# Substitutions in a Nanobody Directed at an Acetylacetone-Cleaving Enzyme

## The target and its site

The target is the acetylacetone-cleaving enzyme from Sphingomonadaceae, which breaks a carbon–carbon bond in acetylacetone. The binder is a nanobody, and both chains are numbered sequentially from their first residue.

Target sequence: MEIVPELLTTPADIGWSNLVEGIDFKLFFASKETGRWTVLLRCQPGSFFPRHRHLGAGEYYVVKGKMEYRMGVALEGTYGYEPLDVIHEHTAFPEYTELYFTNHGPVVFLDDENNVVSILDHSLLTELSNG

Starting nanobody: EVQLVESGGGLVQAGGSLRLFCAASGFTVSSYYMAWLRQAPGKRREWVALIDPEGLLYFADSVKDRFTISRDNAKNTVSLQMNSLKPEDTAIYFCARIEHFLSALWGQGTQVTVSS

Structure prediction before any mutation:
């Protein structure tokens, strides 16, 4: 088993990278040994994540703004837990939002028939951060 | 030609075991995200298990601790070992190659039927 090194990170020292239109991220942690990844998201008003499924549990904390999804509205200061196998039809950011998000596996984006369209994981985030 | 062919399906009694195989041609399985999904009559497709290029394994909660996914690089195959089978595991099982930005490649599926 490979030991993951201890990490202390200053967010101001990390630049923003684009994930999708209107959503940027700072990569705090990504582990190819465990598949775990942690980001700070920056979401412009009107941005959203389309239908997706979690292949590992996720946890979030709303640093600023708000997130709307099937559980309701997560305002600034809200913590949320997203269990393994959960599907979210639409996760929206009606105003400028910053979100701390950690995930214990990939997120797969789905069409209406649950076919896999794309996969978001530690590897993609690392690639986009270096580019 | 890029292709996935599933095999090993059949009829099995509840509590039994079955091993599915997915033979890949035209690409190397170890370079891609390879997955098993299933579809029961009248239901949407659901994921079962995934193995990533690093060898990390992910399982749907409903099959966790009962199913194992593995790959054999010499034979260029991915397999799904299914133990302690239940009637709700009855479905057509599909092998898939998944990518970050392109549509997944699918096989034609193999039927698994679990009788009580």
């Amino acid at each position: 088993m490979e030991i993951v090194p201890e990490l202390l990170t200053t967010p101001a020292d990390i630049g923003w990278s684009n994930l999708v239109e209107g959503i940027d991220f700072k990569l705090f942690f990504a582990s190819k040994e465990t598949g775990r990844w942690t980001v700070l998201l920056r979401c412009q008003p009107g941005s959203f994540f389309p239908r997706h499924r979690h292949l590992g549990a996720g946890e979030y904390y709303v640093v600023k703004g708000k997130m709307e999804y099937r559980m309701g509205v997560a305002l600034e200061g809200t913590y949320g837990y997203e269990p393994l196998d959960v599907i979210h039809e639409h996760t929206a950011f009606p105003e400028y939002t910053e979100l701390y998000f950690t995930n214990h596996g990939p997120v797969v984006f789905l069409d209406d028939e649950n076919n896999v369209v794309s996969i978001l994981d530690h590897s993609l985030l690392t690639e986009l951060s270096n580019g | 030609e890029v292709q996935l062919v599933e095999s090993g399906g059949g009829l099995v009694q509840a509590g039994g075991s079955l091993r599915l195989f997915c033979a890949a041609s035209g690409f190397t399985v170890s370079s891609y995200y390879m997955a098993w999904l299933r579809q029961a009559p009248g239901k949407r497709r659901e994921w079962v298990a995934l193995i990533d290029p690093e060898g990390l394994l992910y399982f749907a909660d409903s099959v966790k601790d009962r199913f194992t996914i593995s790959r054999d690089n010499a034979k260029n195959t991915v397999s799904l070992q299914m133990n302690s089978l239940k009637p709700e595991d009855t479905a057509i099982y599909f092998c898939a190659r998944i990518e970050h930005f392109l549509s997944a490649l699918w096989g034609q599926g193999t039927q698994v039927t679990v009788s009580s």

The site combines strands, loops and a short helical stretch. The target's Lys32, Glu33 and Thr34 form a mostly polar edge, while its Gly105 and Pro106 offer a small, uncharged surface. Val116 to Ile119 lead into a region where Asp121 and Ser123 lie close to the greasy Leu124.

In the starting nanobody, CDR2 covers the first two areas through Leu56 and Tyr58, and CDR3 covers the third through Ile98, His100 and Phe101. Tyr33 of CDR1 also reaches Ile119 and Asp121, and framework Trp47 packs against Arg53 and Leu55.

All structures and outcomes here are computed, not measured: a change in binding means a change in how a structure prediction model rates the variant's interface.

## p.Leu56Met and p.Tyr58Trp

The first design alters two CDR2 residues. Leu56 packs on the target's Thr34, and Tyr58 on its Gly105 and Pro106. The pair ranks worse, so the starting nanobody remains the baseline. Met56 adds contact with Glu33, and Trp58 spreads over Gly35, Leu55 and His104 as well as the original two residues. Wider contact evidently does not guarantee a better prediction; the larger Trp ring may fit less comfortably.

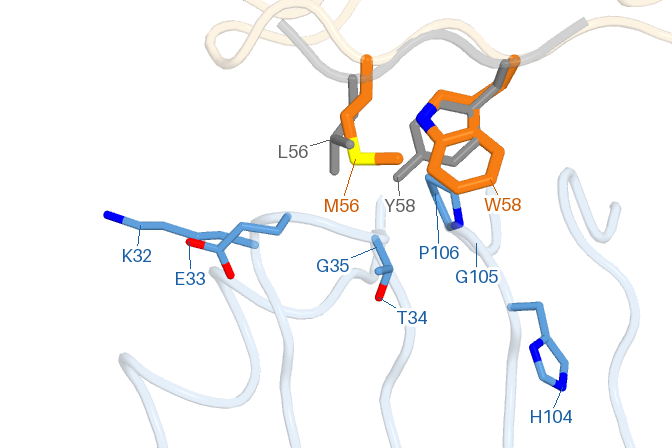
Close-up of p.Tyr58Trp and p.Leu56Met, with the old side chains gray, the new ones orange and target residues, including Thr34, Gly105 and Pro106, blue. Only one of the repeated predictions is pictured each time, with dashes for its possible hydrogen bonds; the text goes by what most predictions agree on, which may be fewer bonds.

## p.Leu50His and p.Leu56Ala

Leu50 lies at the edge of contact with the target's Leu55 and Ile119, while Leu56 packs on Thr34. Replacing both is predicted to diminish binding greatly, and the baseline stands. The model gives no reliable placement for the variant, so new contacts cannot be described. Ala56 offers much less surface than Leu, a plausible contributor, though His50 may matter as much.

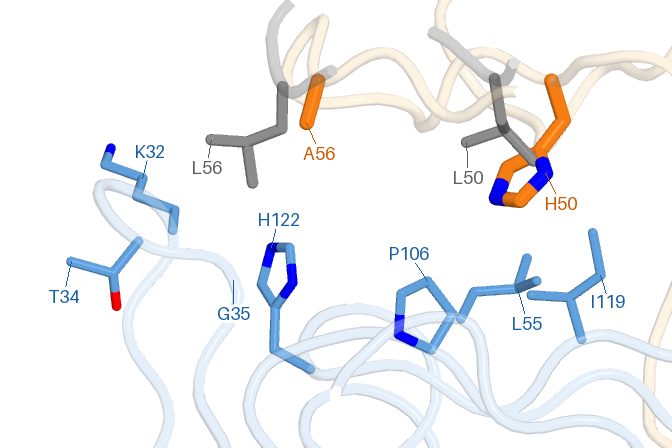
Close-up of p.Leu56Ala and p.Leu50His near the target's Thr34, Leu55 and Ile119.

## p.His100Leu and p.Leu102Asp

In CDR3, His100 packs on the target's Ile119 and Leu124 and hydrogen-bonds to Asp121. Leu102 only grazes Val117. With both substitutions the design is predicted to bind worse, and it is not carried forward. Its interface is too uncertain to read. Leu100 cannot replace the histidine's side-chain hydrogen bond, which may explain part of the loss.

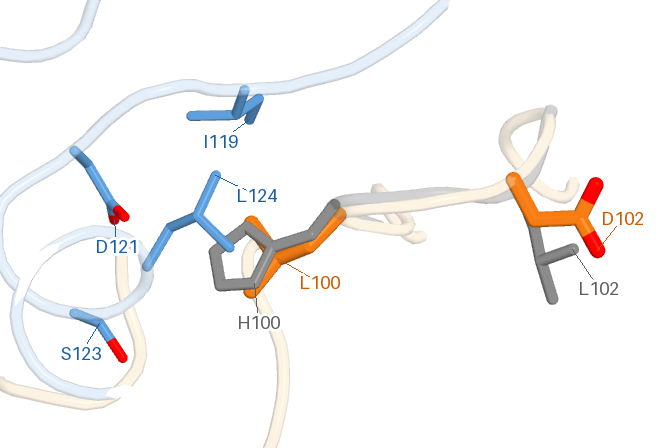
Close-up of p.His100Leu and p.Leu102Asp, with the target's Ile119, Asp121, Ser123 and Leu124.

## p.Tyr58Asn and p.Ser103Met

Tyr58 still packs on the target's Gly105 and Pro106; Ser103 makes only marginal contact with Val117. This combination ranks far worse, leaving the baseline unchanged. No dependable binding arrangement emerges. Asn58 lacks the aromatic ring that covers Pro106, a likely cost, but the effect of Met103 is not separated from it.

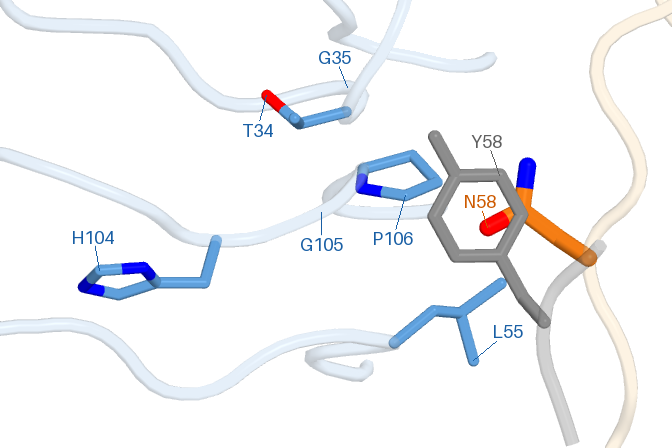
Close-up of p.Tyr58Asn beside the target's Leu55, His104, Gly105 and Pro106.

## p.Glu99Ile and p.His100Tyr

Glu99 lies at the fringe of the target's Val117, Ser118 and Ile119. Its neighbor His100 packs on Ile119 and Leu124 and hydrogen-bonds to Asp121. Changing both is predicted to weaken binding severely, so the baseline is retained. The new side chains have no trustworthy positions. Tyr100 is polar but bulkier than His, so size may be a problem there.

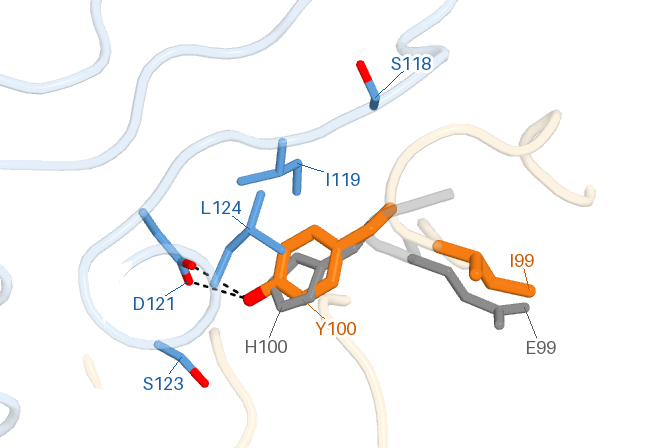
Close-up of p.His100Tyr and p.Glu99Ile, with the target's Ser118, Ile119, Asp121 and Leu124.

## p.Asp52Thr and p.Glu99Ile

Here p.Glu99Ile is paired with a CDR2 change. Asp52 sits near the target's Asp121, a juxtaposition of like charges, and Glu99 has only slight contact with the target. The design ranks far worse and is set aside. Removing a negative charge near Asp121 might be expected to help, yet no such gain appears. With the interface unresolved, the contacts do not explain the result.

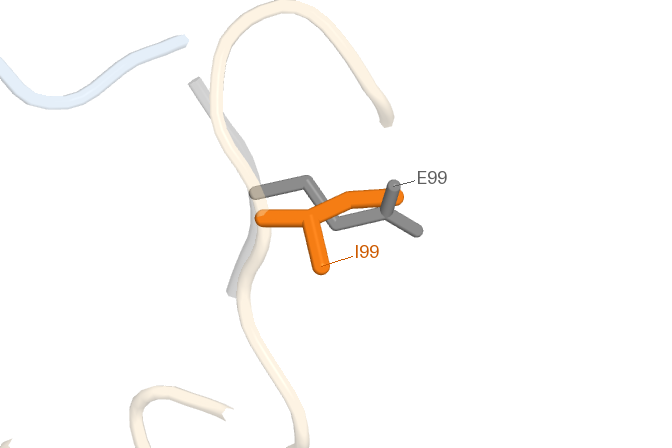
Close-up of p.Glu99Ile, where no target residue is close enough to be drawn.

## p.Tyr33Phe and p.Ser103Asn

Tyr33 packs on the target's Ile119 and Asp121 and hydrogen-bonds to Asp121, whereas Ser103 scarcely meets Val117. Together, these substitutions are predicted to boost binding, and the double variant becomes the baseline. Phe33 keeps the packing but loses the hydrogen bond; Asn103 still makes only slight contact. Elsewhere, the binder's His100 gains a backbone-to-backbone hydrogen bond with Ile119 and another hydrogen bond to Ser123. These gains may offset the lost one, but the benefit cannot be assigned to either substitution.

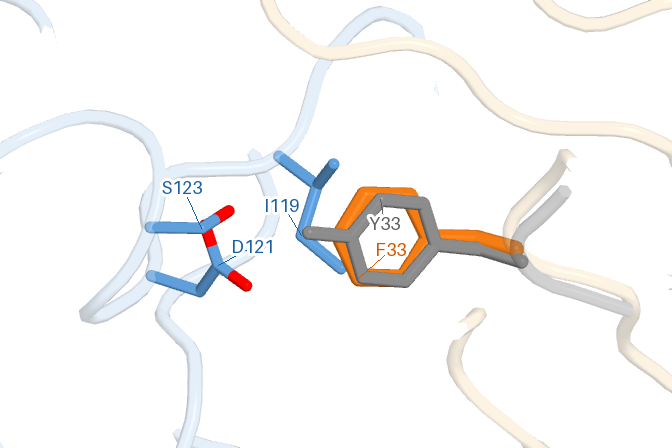
Close-up of p.Tyr33Phe with the target's Ile119, Asp121 and Ser123.

## p.Leu56Asn and p.His100Trp

In the new baseline, Leu56 packs on the target's Glu33 and Thr34. His100 packs on Ile119 and Leu124, shares a backbone hydrogen bond with Ile119, and hydrogen-bonds to Asp121 and Ser123. Altering both residues is predicted to diminish binding greatly; the baseline holds. The variant has no clearly defined interface. Trp100 is much larger than His and may crowd this well-connected position, although Asn56 could also contribute.

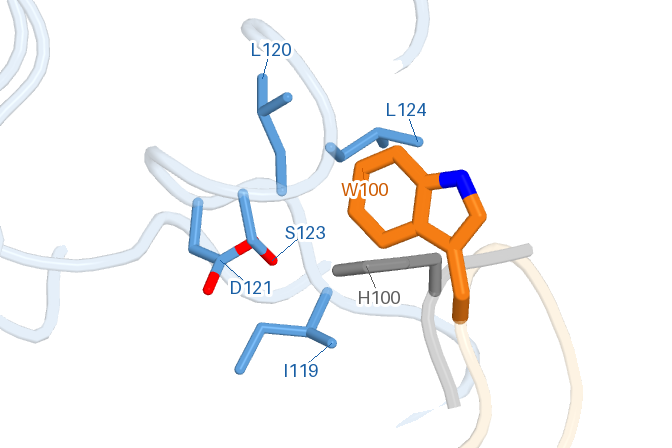
Close-up of p.His100Trp, laid onto the earlier design's pose, with the target's Ile119, Asp121, Ser123 and Leu124.

## p.Leu56Arg and p.Phe101Leu

Leu56 packs on the target's Glu33 and Thr34, and Phe101 on its Leu124. The double substitution ranks far worse and is not adopted. Arg56 hydrogen-bonds to the backbone of Lys32 and Glu33 while still packing on Thr34, but Leu101 makes only light contact with Ser118 and Leu124. Tyr58 gains packing on Leu55 but loses it on Gly105, and Trp47 no longer packs on Asp85. The smaller, non-aromatic Leu101 may cover Leu124 less well, outweighing the new hydrogen bonds.

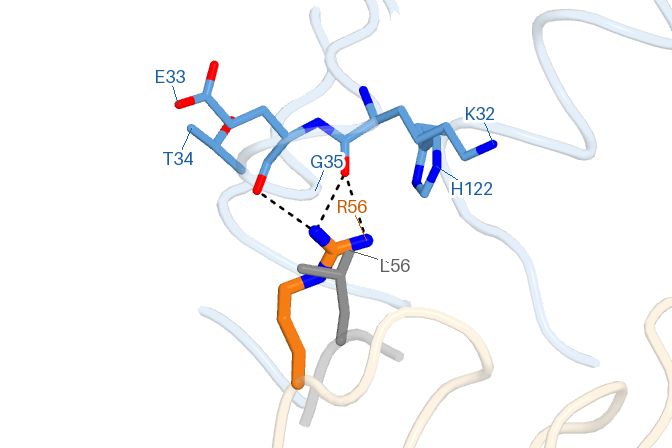
Close-up of p.Leu56Arg beside the target's Lys32, Glu33 and Thr34.

## p.Phe101Tyr and p.Ala104Ser

Phe101 packs on the target's Leu124, while Ala104 skims Val116 and Val117. Their replacements leave predicted binding essentially unchanged, and the baseline is kept. Tyr101 preserves the packing on Leu124, and the Ser104 side chain hydrogen-bonds to the backbone of Val116. In exchange, His100 loses its backbone hydrogen bond with Ile119. This gain and loss may roughly cancel.

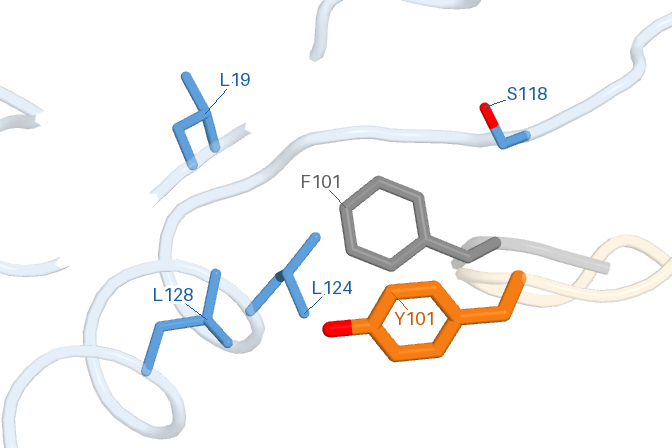
Close-up of p.Phe101Tyr with the target's Leu19, Ser118, Leu124 and Leu128.

## p.Leu56Thr and p.Tyr58Ile

This design returns to the CDR2 pair: Leu56 against the target's Glu33 and Thr34, Tyr58 against its Gly105 and Pro106. It is predicted to bind far worse, and the baseline does not move. No firm contacts can be assigned. Ile58 is greasy but not aromatic, so hydrophobicity alone may be insufficient there; the smaller Thr56 may add to the loss.

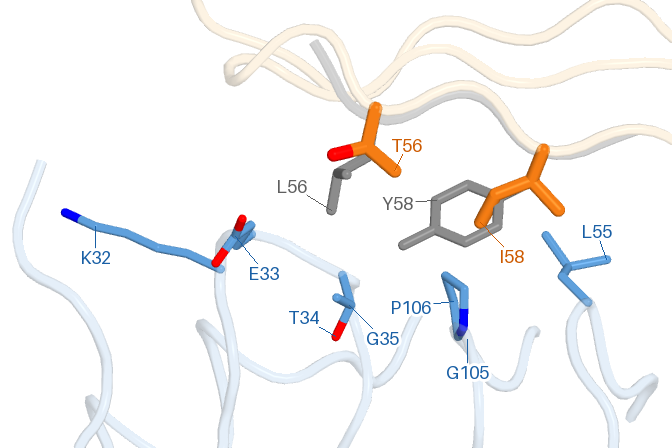
Close-up of p.Tyr58Ile and p.Leu56Thr, laid onto the earlier design's pose, with the target's Glu33, Thr34, Gly105 and Pro106.

## p.Leu56Ile and p.Leu102Gly

Leu56 again packs on the target's Glu33 and Thr34; Leu102 lightly touches Val117 and Ser118. The pair ranks better than the baseline and replaces it. Ile56 packs on Lys32 as well as Glu33 and Thr34, and Gly102 forms a backbone-to-backbone hydrogen bond with Val117. Asp52 also gains a hydrogen bond to His122, though Glu54 stops packing on Lys32. The added contacts offer a reasonable explanation, without showing which substitution matters more.

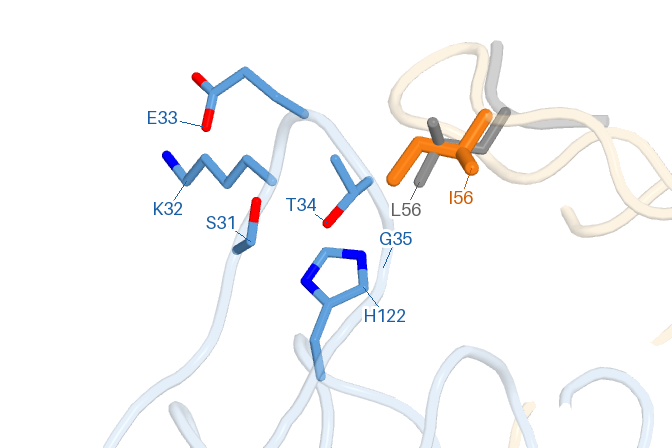
Close-up of p.Leu56Ile with the target's Lys32, Glu33, Thr34 and His122.

## p.Leu50Ala and p.Tyr58Gly

Leu50 makes slight contact with the target's Leu55 and Ile119, and Tyr58 packs on Gly105 and Pro106. Trimming both side chains is predicted to diminish binding greatly, so the baseline stays. The model does not resolve a credible interface. Gly58 has no side chain with which to cover Pro106, a probable part of the loss.

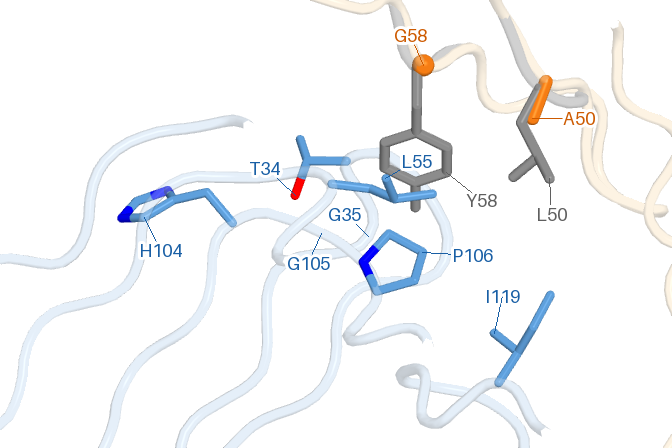
Close-up of p.Tyr58Gly and p.Leu50Ala, laid onto the earlier design's pose, with the target's Leu55, Gly105, Pro106 and Ile119.

## p.Ile56Met and p.Tyr58Asn

Ile56 packs on the target's Lys32, Glu33 and Thr34, next to Tyr58 on Gly105 and Pro106. Substituting both makes the design rank far worse, and it is rejected in favor of the baseline. Its contacts remain undetermined. Asn58 again removes an aromatic surface, which may be costly, but the share due to Met56 is unknown.

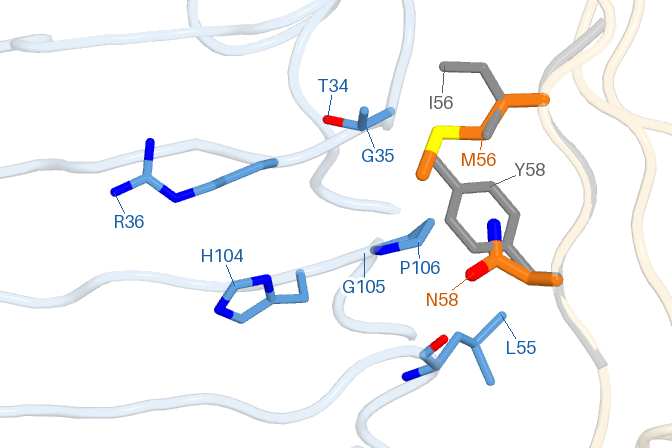
Close-up of p.Ile56Met and p.Tyr58Asn, laid onto the earlier design's pose, with the target's Thr34, Leu55, Gly105 and Pro106.

## p.Leu50Val and p.Tyr58Phe

Leu50 touches the target's Leu55 and Ile119 only lightly, while Tyr58 packs on Gly105 and Pro106. Even these conservative changes are predicted to weaken binding severely, and the baseline survives. Val50 packs on Leu55, and Phe58 keeps both of tyrosine's packing partners, but Asp52 loses its hydrogen bond to His122. That loss may contribute; the direct contacts of the two new residues do not explain so large a drop.

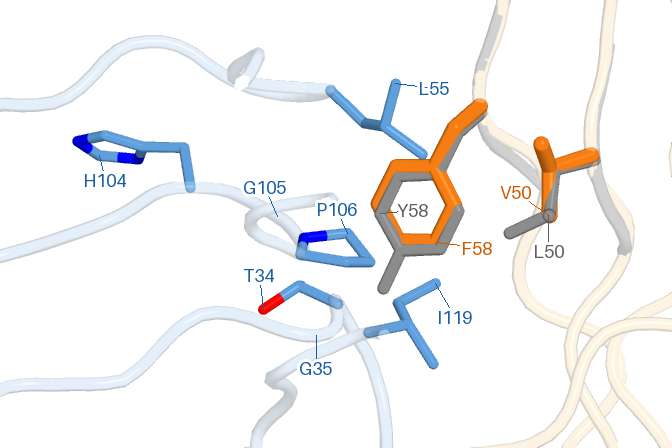
Close-up of p.Tyr58Phe and p.Leu50Val with the target's Leu55, Gly105, Pro106 and Ile119.

## p.Phe33Gly and p.Leu50Ile

Phe33 packs on the target's Ile119 and Asp121, and Leu50 makes marginal contact with Leu55 and Ile119. The combined design ranks far worse and is not carried forward. It has no well-defined interface. Gly33 removes the aromatic side chain entirely, a likely cost, but the influence of Ile50 cannot be separated.

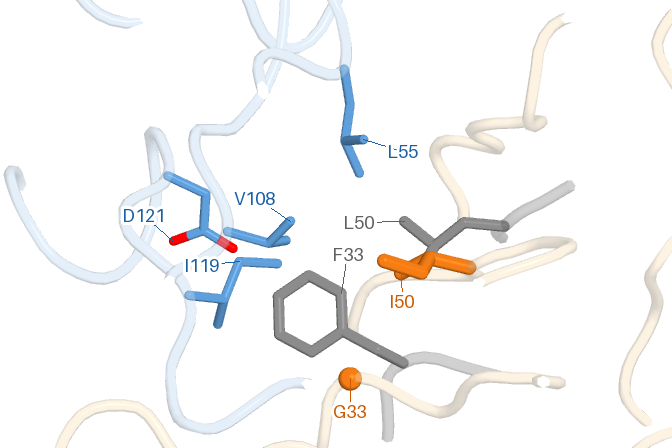
Close-up of p.Leu50Ile and p.Phe33Gly with the target's Leu55, Val108, Ile119 and Asp121.

## The final design

The best design overall is the baseline established by p.Leu56Ile and p.Leu102Gly, which also carries p.Tyr33Phe and p.Ser103Asn. It ranks far better than the starting nanobody, although its predicted interface is only moderately confident.

Final nanobody: EVQLVESGGGLVQAGGSLRLFCAASGFTVSSYFMAWLRQAPGKRREWVALIDPEGILYFADSVKDRFTISRDNAKNTVSLQMNSLKPEDTAIYFCARIEHFGNALWGQGTQVTVSS

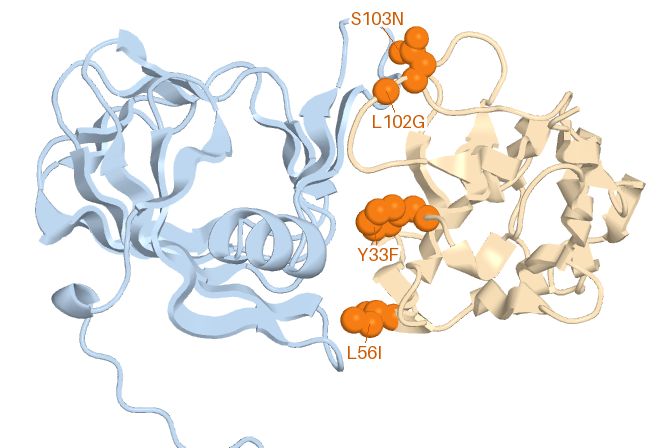
The whole final complex, with the target pale blue, the binder pale orange, and the side chains that differ from the start shown as orange spheres.

## What this target wants from a binder

The predictions favor an aromatic residue at binder position 33, against the target's Ile119 and Asp121; Phe serves there without tyrosine's hydrogen bond. At position 56, they favor a branched, greasy side chain that packs along Lys32, Glu33 and Thr34. Ile appears in the best design, while variants with Ala, Asn, Thr, Arg or Met all fare worse, always alongside another change.

Tyr58 is best kept over Gly105 and Pro106: every design replacing it ranks worse, even with Phe, though never in isolation. His100 also merits preservation for its combination of packing and hydrogen bonding near Asp121, Ser123 and Leu124. An aromatic residue at 101 suits Leu124, with Phe and Tyr appearing similar.

At position 102, Gly accompanies a useful backbone hydrogen bond to Val117, whereas Asp appears in a weaker design. Leu50, Asp52 and Glu99 are also safer left alone, although paired changes leave their individual roles uncertain. Above all, the predictions advise against trading established packing for new polar contacts, or assuming that a larger side chain will bind better.